The target is a restriction endonuclease from the Bacteroidota/Chlorobiota group, possibly just one domain of it.

Target sequence: MRLFEKPIIVEIPTKKIYLAKEFANAVVKTVNYNDCDQYKRTKIENDHFISKLGEEAVYLVFSKYTTDIIKPDYTIYVGDYKSWSPDLTINKIPLAVKTQKTSASKKYGLSWTFQFSIARKDPLLLQPEQWVCFVECDDLNNFLSKVFPPVQIKQLQFREPVLQYLKGKKKVIYYSDLKNCVEGIQ

Starting nanobody, numbered sequentially along the chain: QVQLVETGGGLVQAGGSLRLSCAASGNVSSINLMGWYRQAPGKQRELVAAIGYRGGTYYADSVQGRFTISRDNAKNAVYLQMNSLTPEDTAVYFCNAGSGIIIGGVVPGGYWGQGTQVTVSS

Folding the sequences together gives this model.
Amino acid sequence: MRLFEKPIIVEIPTKKIYLAKEFANAVVKTVNYNDCDQYKRTKIENDHFISKLGEEAVYLVFSKYTTDIIKPDYTIYVGDYKSWSPDLTINKIPLAVKTQKTSASKKYGLSWTFQFSIARKDPLLLQPEQWVCFVECDDLNNFLSKVFPPVQIKQLQFREPVLQYLKGKKKVIYYSDLKNCVEGIQ
Amino acid sequence: QVQLVETGGGLVQAGGSLRLSCAASGNVSSINLMGWYRQAPGKQRELVAAIGYRGGTYYADSVQGRFTISRDNAKNAVYLQMNSLTPEDTAVYFCNAGSGIIIGGVVPGGYWGQGTQVTVSS
């Protein structure tokens, strides 16, 4: 899975920006929200948009190294059946993608979250051999994206979130704990 | 194949300015990112600045605020305006083009210019 040892910057094509926007809008419309959740709907839409851009960025990077790659899935699913499927498949190996936008990283520090509540836990947390690829997507700079070299879950240091309202809901990977694995040897 | 031709290097006094130009020719439809690397004697090649087709930019910390990258998509050209130059900016500057830019390394399948010398005297 480690086909590159240093971060790679890519530009997501305009067509893929449009597709990701359409996807995020469609996903939000399939979820049954009441009117008092308008701000929550906007956040969910943006989260799906940024996540899909991260998948496209990783796809672009790995496409330089292999043709045995399954591109991002834009299918709209109902219920929970799709929520645990791999984001990408590279050389027949599943690859999860976690993306943070630069506007968030400037406010809270560069980091990535994993669902971890009583009701819902990211299955990756129980899969030490599973691969994950982290992305910073610059939403302030025409979505120029930095793709970090992939790592296995067993290599990660999961921490409690600094933000109090996320404690008990998320586990966090901070870039400061990750950088030696993803910046290469100097 | 893509060919990159660099111009604008030379000798300049500290505090001065230079403008580098790089024109791409050949199969240019394969290029999204263009940028500049530099290599000082005895040092590794480092990324200086990059720009996407849609205008997204990246700068190394050492040049942020002093250097400006720009692009003319109609001419398939990229420019680096270098202001407030210091002797630490002395290097061979290389134009690079491709679908991605690797930080601190050589890009697989990317295209490189021959390099242009920039010398900043004290």

All structures here are computed rather than measured, and every change in binding reflects how a structure prediction model rates that variant's interface.

## Design 1: Gly55 and Gly56

Asparagine in place of the nanobody's Gly55, with glutamate in place of Gly56, is strongly disfavored by the calculation. Both CDR2 glycines lie lightly against the target's Asn141 and Asn142, and the variant has no reliably predicted binding position. Side chains may crowd this spot, though neither mutation can be blamed individually. The starting design remains the incumbent.

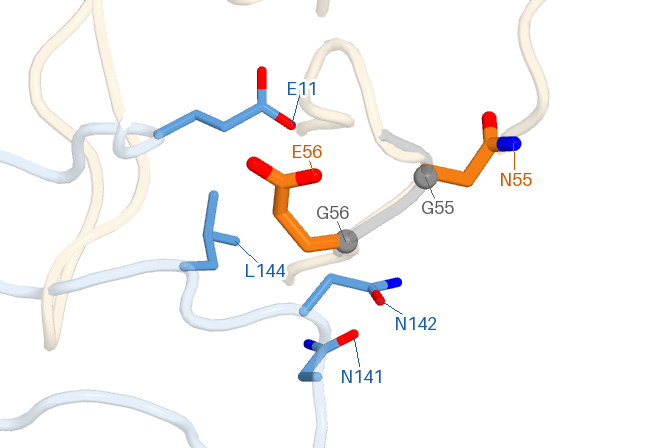
Asn55 and Glu56 laid onto the incumbent's pose near target Glu11, Asn141, Asn142 and Leu144, with old side chains gray, new ones orange and target residues blue. These views use one predicted model apiece and draw its polar contacts as dashes; a bond that most other predictions lack is treated as absent in the text.

## Design 2: Tyr58

Lysine in place of the binder's Tyr58 ranks far worse. This CDR2 tyrosine rests against Ile9 on a target strand, and with lysine no convincing complex forms. A flexible, charged chain is probably a poor substitute for a broad ring over a hydrophobic residue.

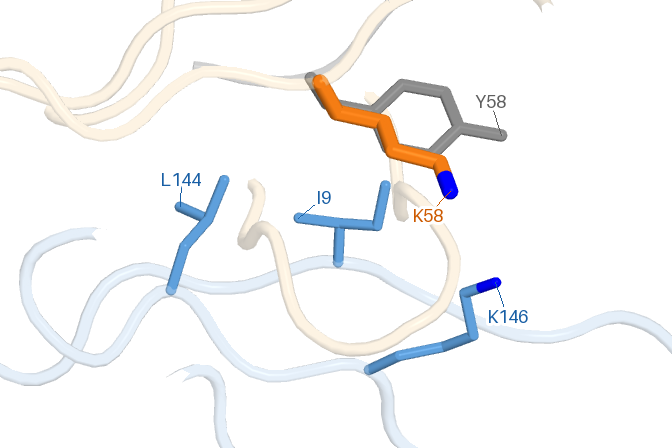
Lys58 overlaid on the incumbent's pose, with target Ile9, Leu144 and Lys146.

## Design 3: Arg54

Leucine in place of the binder's Arg54 is predicted to weaken binding greatly. The arginine's backbone hydrogen-bonds to target Glu11 and Asn142, while its side chain bonds to the backbones of Ile12 and Asn142. The leucine variant cannot be placed with confidence, perhaps because a branched hydrocarbon suits this polar site badly.

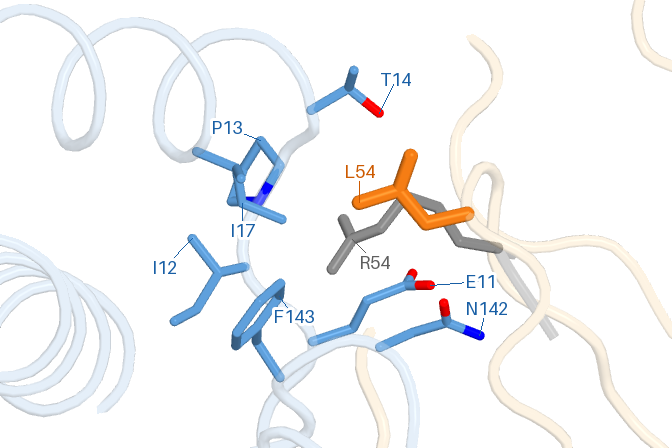
Leucine in place of Arg54, near target Glu11, Ile12 and Asn142.

## Design 4: Tyr58

With glutamine in place of Tyr58, the nanobody is predicted to bind far more weakly. The ring that covers target Ile9 is gone, and the docking becomes uncertain. Neutral glutamine fails as lysine does, which points to the missing ring more than to charge.

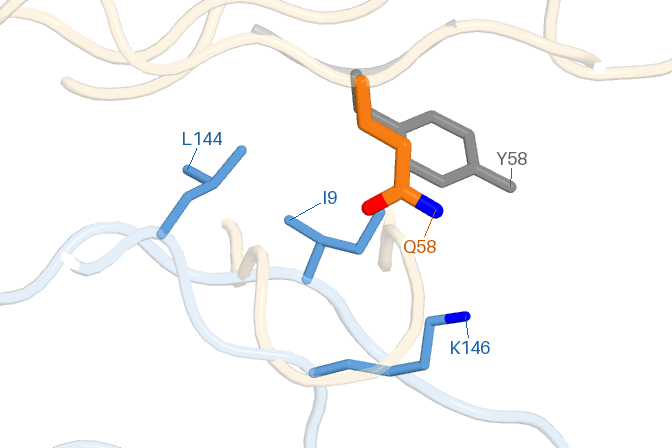
Gln58 superimposed on the incumbent's pose, with target Ile9, Leu144 and Lys146.

## Design 5: Gly55 and Ile101

Tyrosine in place of the binder's Gly55 and methionine in place of Ile101 together rank much worse. In CDR3, Ile101 makes a backbone-to-backbone hydrogen bond with target Ile9, as neighboring strands do. Methionine could in principle keep that bond, so the bulky ring at position 55 is a plausible culprit. With no trustworthy complex and no single mutation to compare, this remains a guess.

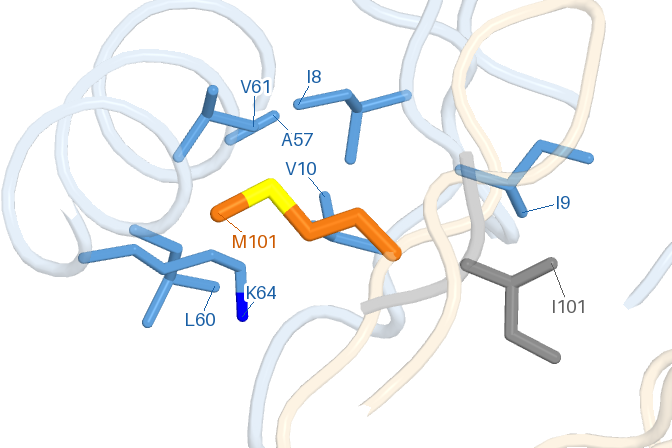
Met101 laid onto the incumbent's pose, near target Ile8, Ile9, Val10 and Val61.

## Design 6: Gly52 and Arg54

Alanine in place of the binder's Gly52, combined with tyrosine in place of Arg54, is predicted to be very harmful. Gly52 only grazes target Glu11, whereas Arg54 hydrogen-bonds to it. No dependable binding arrangement emerges, and either change to this stretch of CDR2 could be responsible.

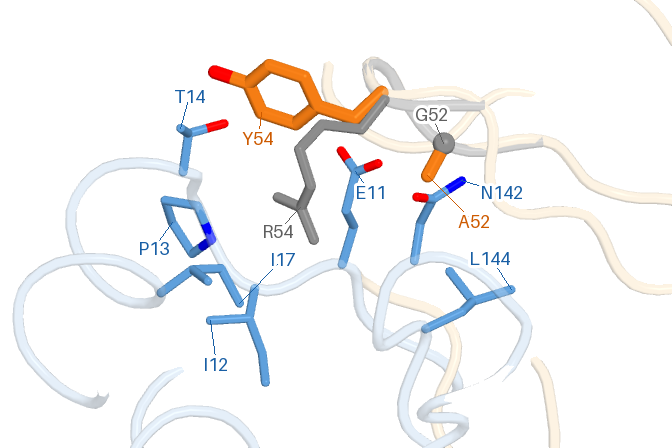
Ala52 and Tyr54 overlaid on the incumbent's pose, near target Glu11, Ile12 and Asn142.

## Design 7: Asn32 and Ile102

Proline in place of the binder's Asn32, with glutamine in place of Ile102, is predicted to be harmless but no real help. In CDR1, proline brushes target Glu11 just as asparagine does. In CDR3, glutamine keeps isoleucine's packing against target Lys6 and Ile8 and adds a hydrogen bond to the Lys6 backbone. The binder's Arg54 also gains a bond to target Thr14. Extra hydrogen bonds need not improve a design, and the incumbent stays.

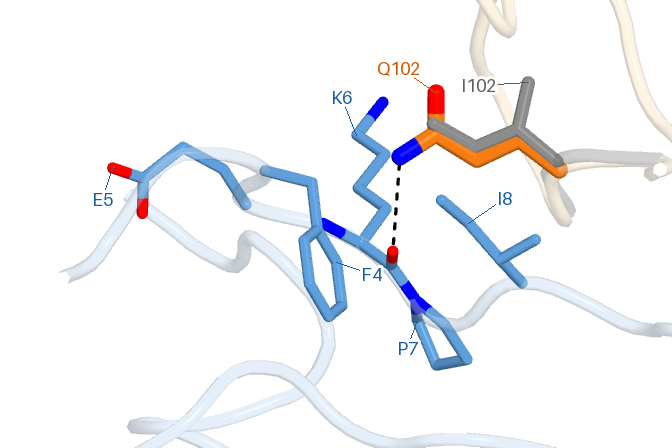
Glutamine in place of Ile102, beside target Lys6, Pro7 and Ile8.

## Design 8: Gly52

On its own, alanine in place of the binder's Gly52 is heavily disfavored by the calculation. One added methyl group near target Glu11 leaves the complex unresolved, which is enough to account for design 6. Glycine's faint contact does not explain this, but the loop may need its small size or backbone freedom.

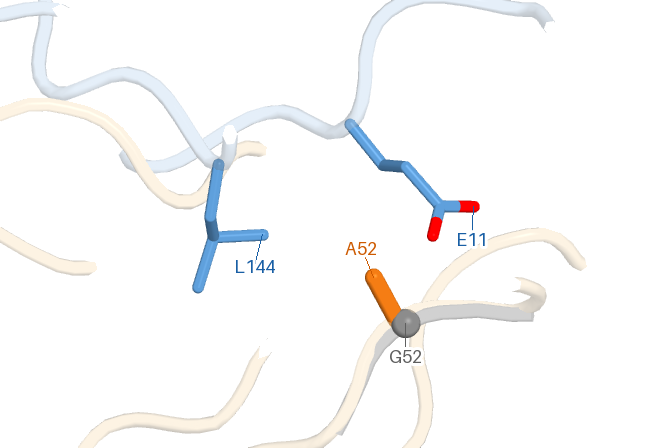
Ala52 set onto the incumbent's pose, with target Glu11 and Leu144.

## Design 9: Asn32

Glutamine in place of the nanobody's Asn32 is predicted to strengthen binding. The longer amide still skims target Glu11 and now reaches Pro13, while the binder's Leu33 gains packing against target Ile9. Meanwhile, the binder's Ser99 loses its hydrogen bond to target Lys64, and Ile102 its packing on target Lys6. These mixed changes do not clearly explain the gain. Gln32 is carried forward in the new incumbent.

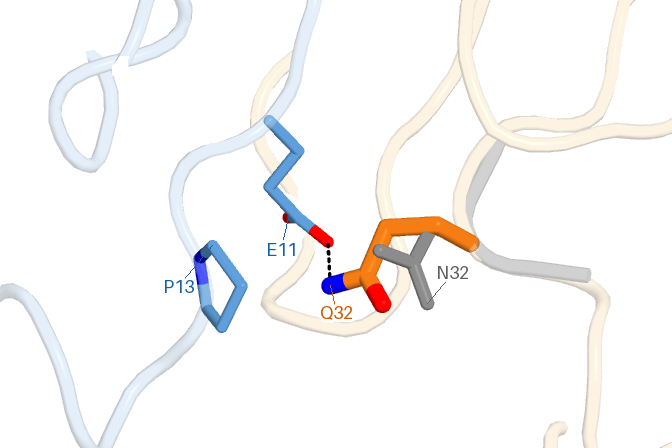
Glutamine in place of Asn32, near target Glu11 and Pro13.

## Design 10: Arg54 and Gly55

The pairing of threonine in place of the binder's Arg54 and aspartate in place of Gly55 ranks far below the incumbent. Both positions face target Glu11 and Asn142, and the model finds no secure fit. Aspartate could be crowded there or repelled by Glu11, but its effect cannot be separated from threonine's.

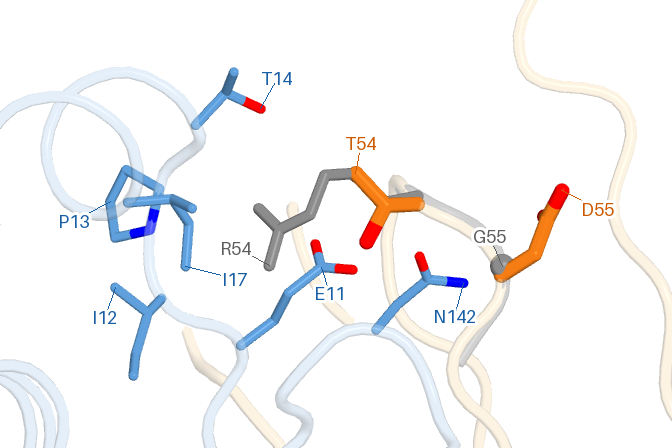
Thr54 and Asp55 laid onto the incumbent's pose, near target Glu11, Ile12 and Asn142.

## Design 11: Tyr58

A large loss of binding is predicted for proline in place of the binder's Tyr58. Proline removes the aromatic cover over target Ile9 and restricts the backbone, and no credible complex results. Three chemically different replacements now fail, suggesting that the tyrosine ring itself matters.

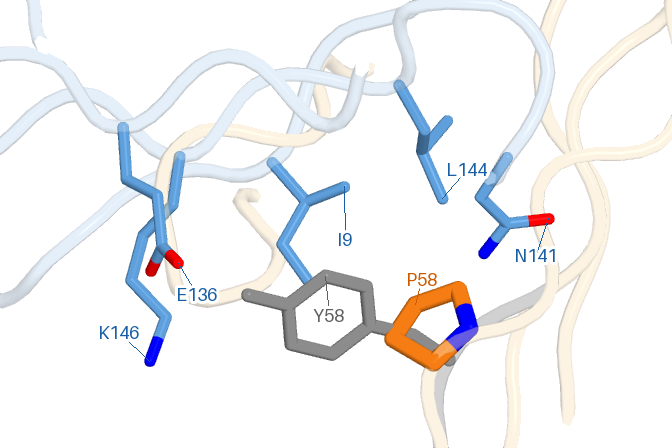
Pro58 overlaid on the incumbent's pose, near target Ile9, Leu144 and Lys146.

## Design 12: Gly52 and Gly55

Tyrosine in place of the binder's Gly52, alongside arginine in place of Gly55, ranks much worse. Both glycines sit close to target Glu11, and the variant has no well-defined position on the target. Since even alanine is rejected at position 52, tyrosine alone could account for this, so little is learned about Arg55.

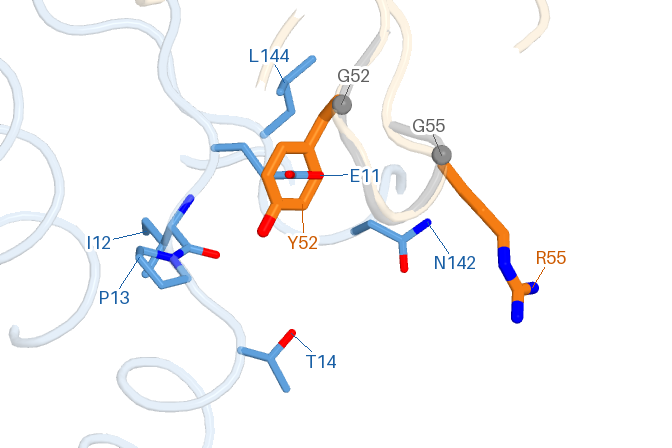
Tyr52 and Arg55 superimposed on the incumbent's pose, near target Glu11, Asn142 and Leu144.

## Design 13: Ile102 and Ile103

With serine in place of Ile102 and phenylalanine in place of Ile103, the nanobody is predicted to bind far more tightly. Serine gives up isoleucine's packing on target Ile8 and makes only glancing contact. Phenylalanine keeps the backbone hydrogen bond to target Pro7 and the packing on Ile9 and Lys146, and now packs against Pro7 too.

Elsewhere, the binder's Arg54 gains a salt bridge with target Glu11, Ser99 regains its bond to target Lys64, and Val107 settles against target Ile8. Some contacts disappear, including the backbone bond from the binder's Gly104 to target Lys6. A broad ring plausibly covers this largely nonpolar patch better, but the credit belongs to the pair. Both mutations join the incumbent.

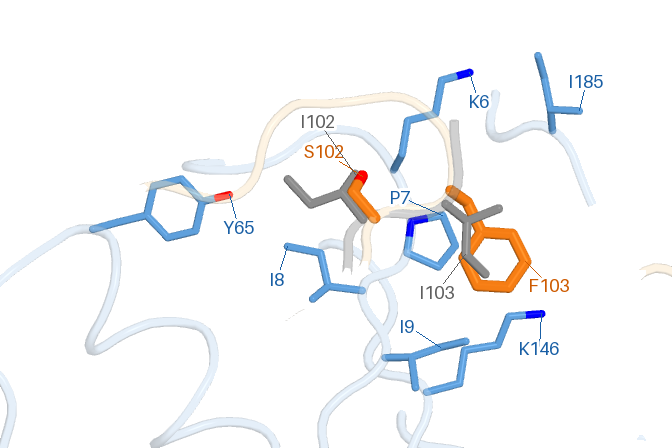
Ser102 and Phe103 in place of the isoleucines, near target Pro7, Ile8, Ile9 and Lys146.

## Design 14: Ser99

Glycine in place of the binder's Ser99 is predicted to be severely harmful. This CDR3 serine hydrogen-bonds to Lys64 on a target helix, and the glycine variant docks unreliably. Design 9 improves while losing that same bond, so a likelier explanation is that glycine makes the loop too flexible.

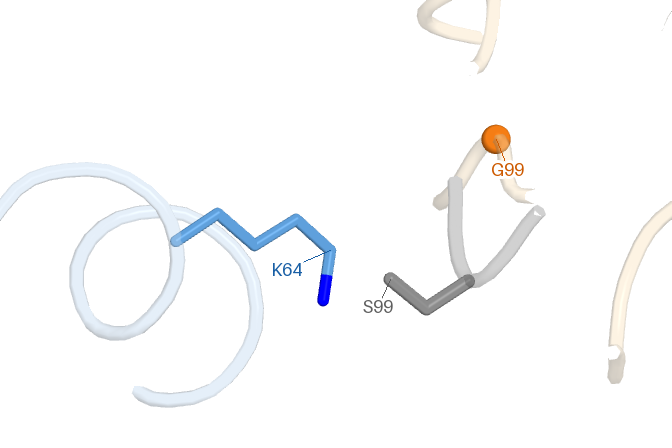
Gly99 laid onto the incumbent's pose, with target Lys64.

## Design 15: Val107

Threonine in place of the binder's Val107 ranks about level with the incumbent. Valine, in CDR3, packs against target Ile8 and Lys64, while the similarly shaped but more polar threonine keeps only Ile8. The contact with Lys64 seems to matter little here, and valine is retained.

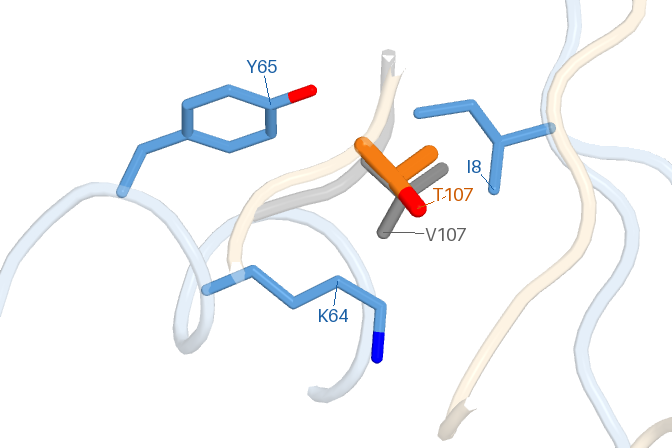
Threonine in place of Val107, near target Ile8, Lys64 and Tyr65.

## Design 16: Arg54 and Val107

Serine in place of the binder's Arg54, with isoleucine in place of Val107, leaves predicted binding essentially unchanged. Serine keeps the backbone hydrogen bonds to target Glu11 and Asn142, but loses the salt bridge, the packing on Glu11 and the bond to Ile12. Isoleucine packs as valine does, and the binder's Thr57 gains a hydrogen bond to target Asn141.

Arginine is therefore dispensable in this setting, although the other changes may compensate. Leucine's failure in design 3 may reflect its own poor fit more than the absence of a charge. Neither mutation is kept.

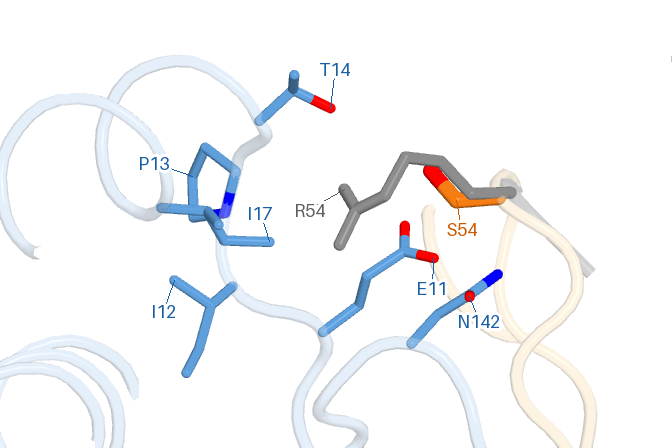
Serine in place of Arg54, near target Glu11, Ile12 and Asn142.

## Design 17: Gly56

The calculation strongly disfavors arginine in place of the binder's Gly56. The glycine lies lightly against target Asn141, Asn142 and Leu144, and with arginine the binding position becomes doubtful. Together with glutamate in design 1, this suggests a problem of space or backbone shape, whatever the charge.

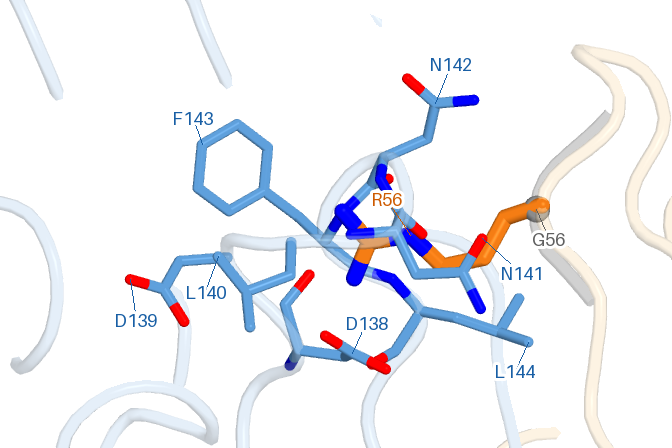
Arg56 overlaid on the incumbent's pose, near target Asn141, Asn142 and Leu144.

## Design 18: Gly100 and Val106

Methionine in place of the binder's Gly100, with serine in place of Val106, is favored by the calculation. Where glycine makes only faint contact, methionine packs against target Ile8, Val10, Val61, Lys64 and Tyr65, between strand and helix. Serine loses valine's slight touch on Tyr65 and has no consistent partner, and the binder's Ser99 again loses its bond to target Lys64. Filling a mostly hydrophobic hollow is the likely benefit, although methionine is not tested alone. Both CDR3 mutations are kept.

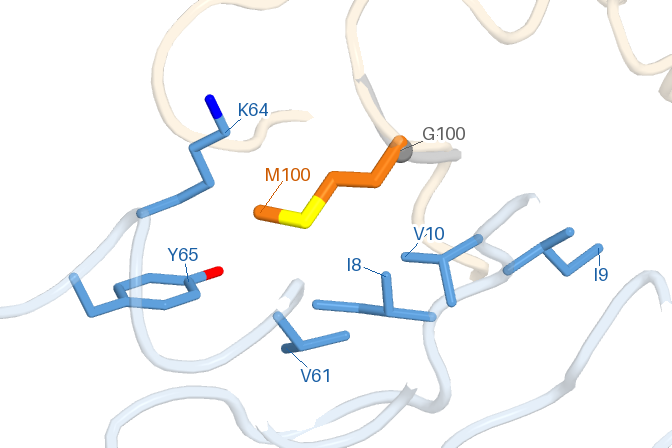
Methionine in place of Gly100, among target Ile8, Val10, Val61, Lys64 and Tyr65.

## What the target wants

Design 18 is the best overall, carrying Gln32, Met100, Ser102, Phe103 and Ser106. It ranks far better than the starting nanobody, and its interface is predicted with confidence.

Its sequence: QVQLVETGGGLVQAGGSLRLSCAASGNVSSIQLMGWYRQAPGKQRELVAAIGYRGGTYYADSVQGRFTISRDNAKNAVYLQMNSLTPEDTAVYFCNAGSMISFGGSVPGGYWGQGTQVTVSS

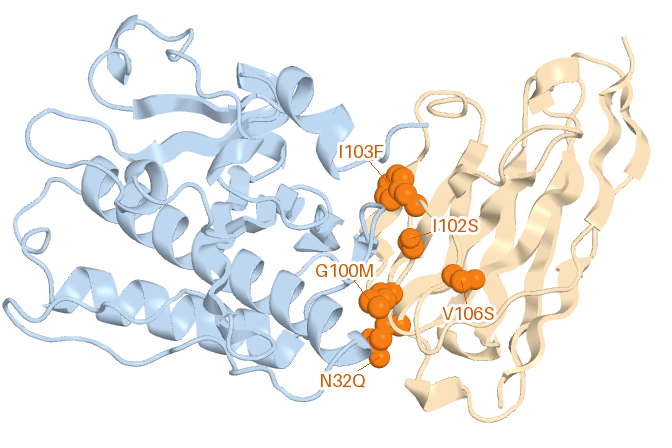
The whole final complex, with the target pale blue, the binder pale orange and side chains that differ from the start as orange spheres.

The predictions favor a binder that pairs its backbone with the target's Pro7 and Ile9, through Phe103 and Ile101, and surrounds that pairing with nonpolar packing. The best design has aromatic rings at positions 58 and 103 against target Ile9, and a long hydrophobic side chain at 100 reaching target Val10, Val61 and Tyr65. The binder's Leu33 packs on target Val10 and Glu11, and its Pro108 on target Lys64 and Tyr65. Glutamine is preferred to asparagine at binder position 32, while 102 and 107 appear tolerant.

In CDR2, the predictions favor preserving the backbone bonds from Tyr53, Arg54 and Thr57 to target Glu11, Asn142 and Asn141. Arginine or serine can serve at 54, but leucine is disfavored. They also favor keeping glycine at 52 and 56, and probably at 55, which is never changed alone. Replacing Tyr58 with lysine, glutamine or proline is best avoided, as is glycine at 99. Light contact alone does not show that a binder position has room for a side chain: Gly100 appears to have it, while Gly52 and Gly56 appear not to.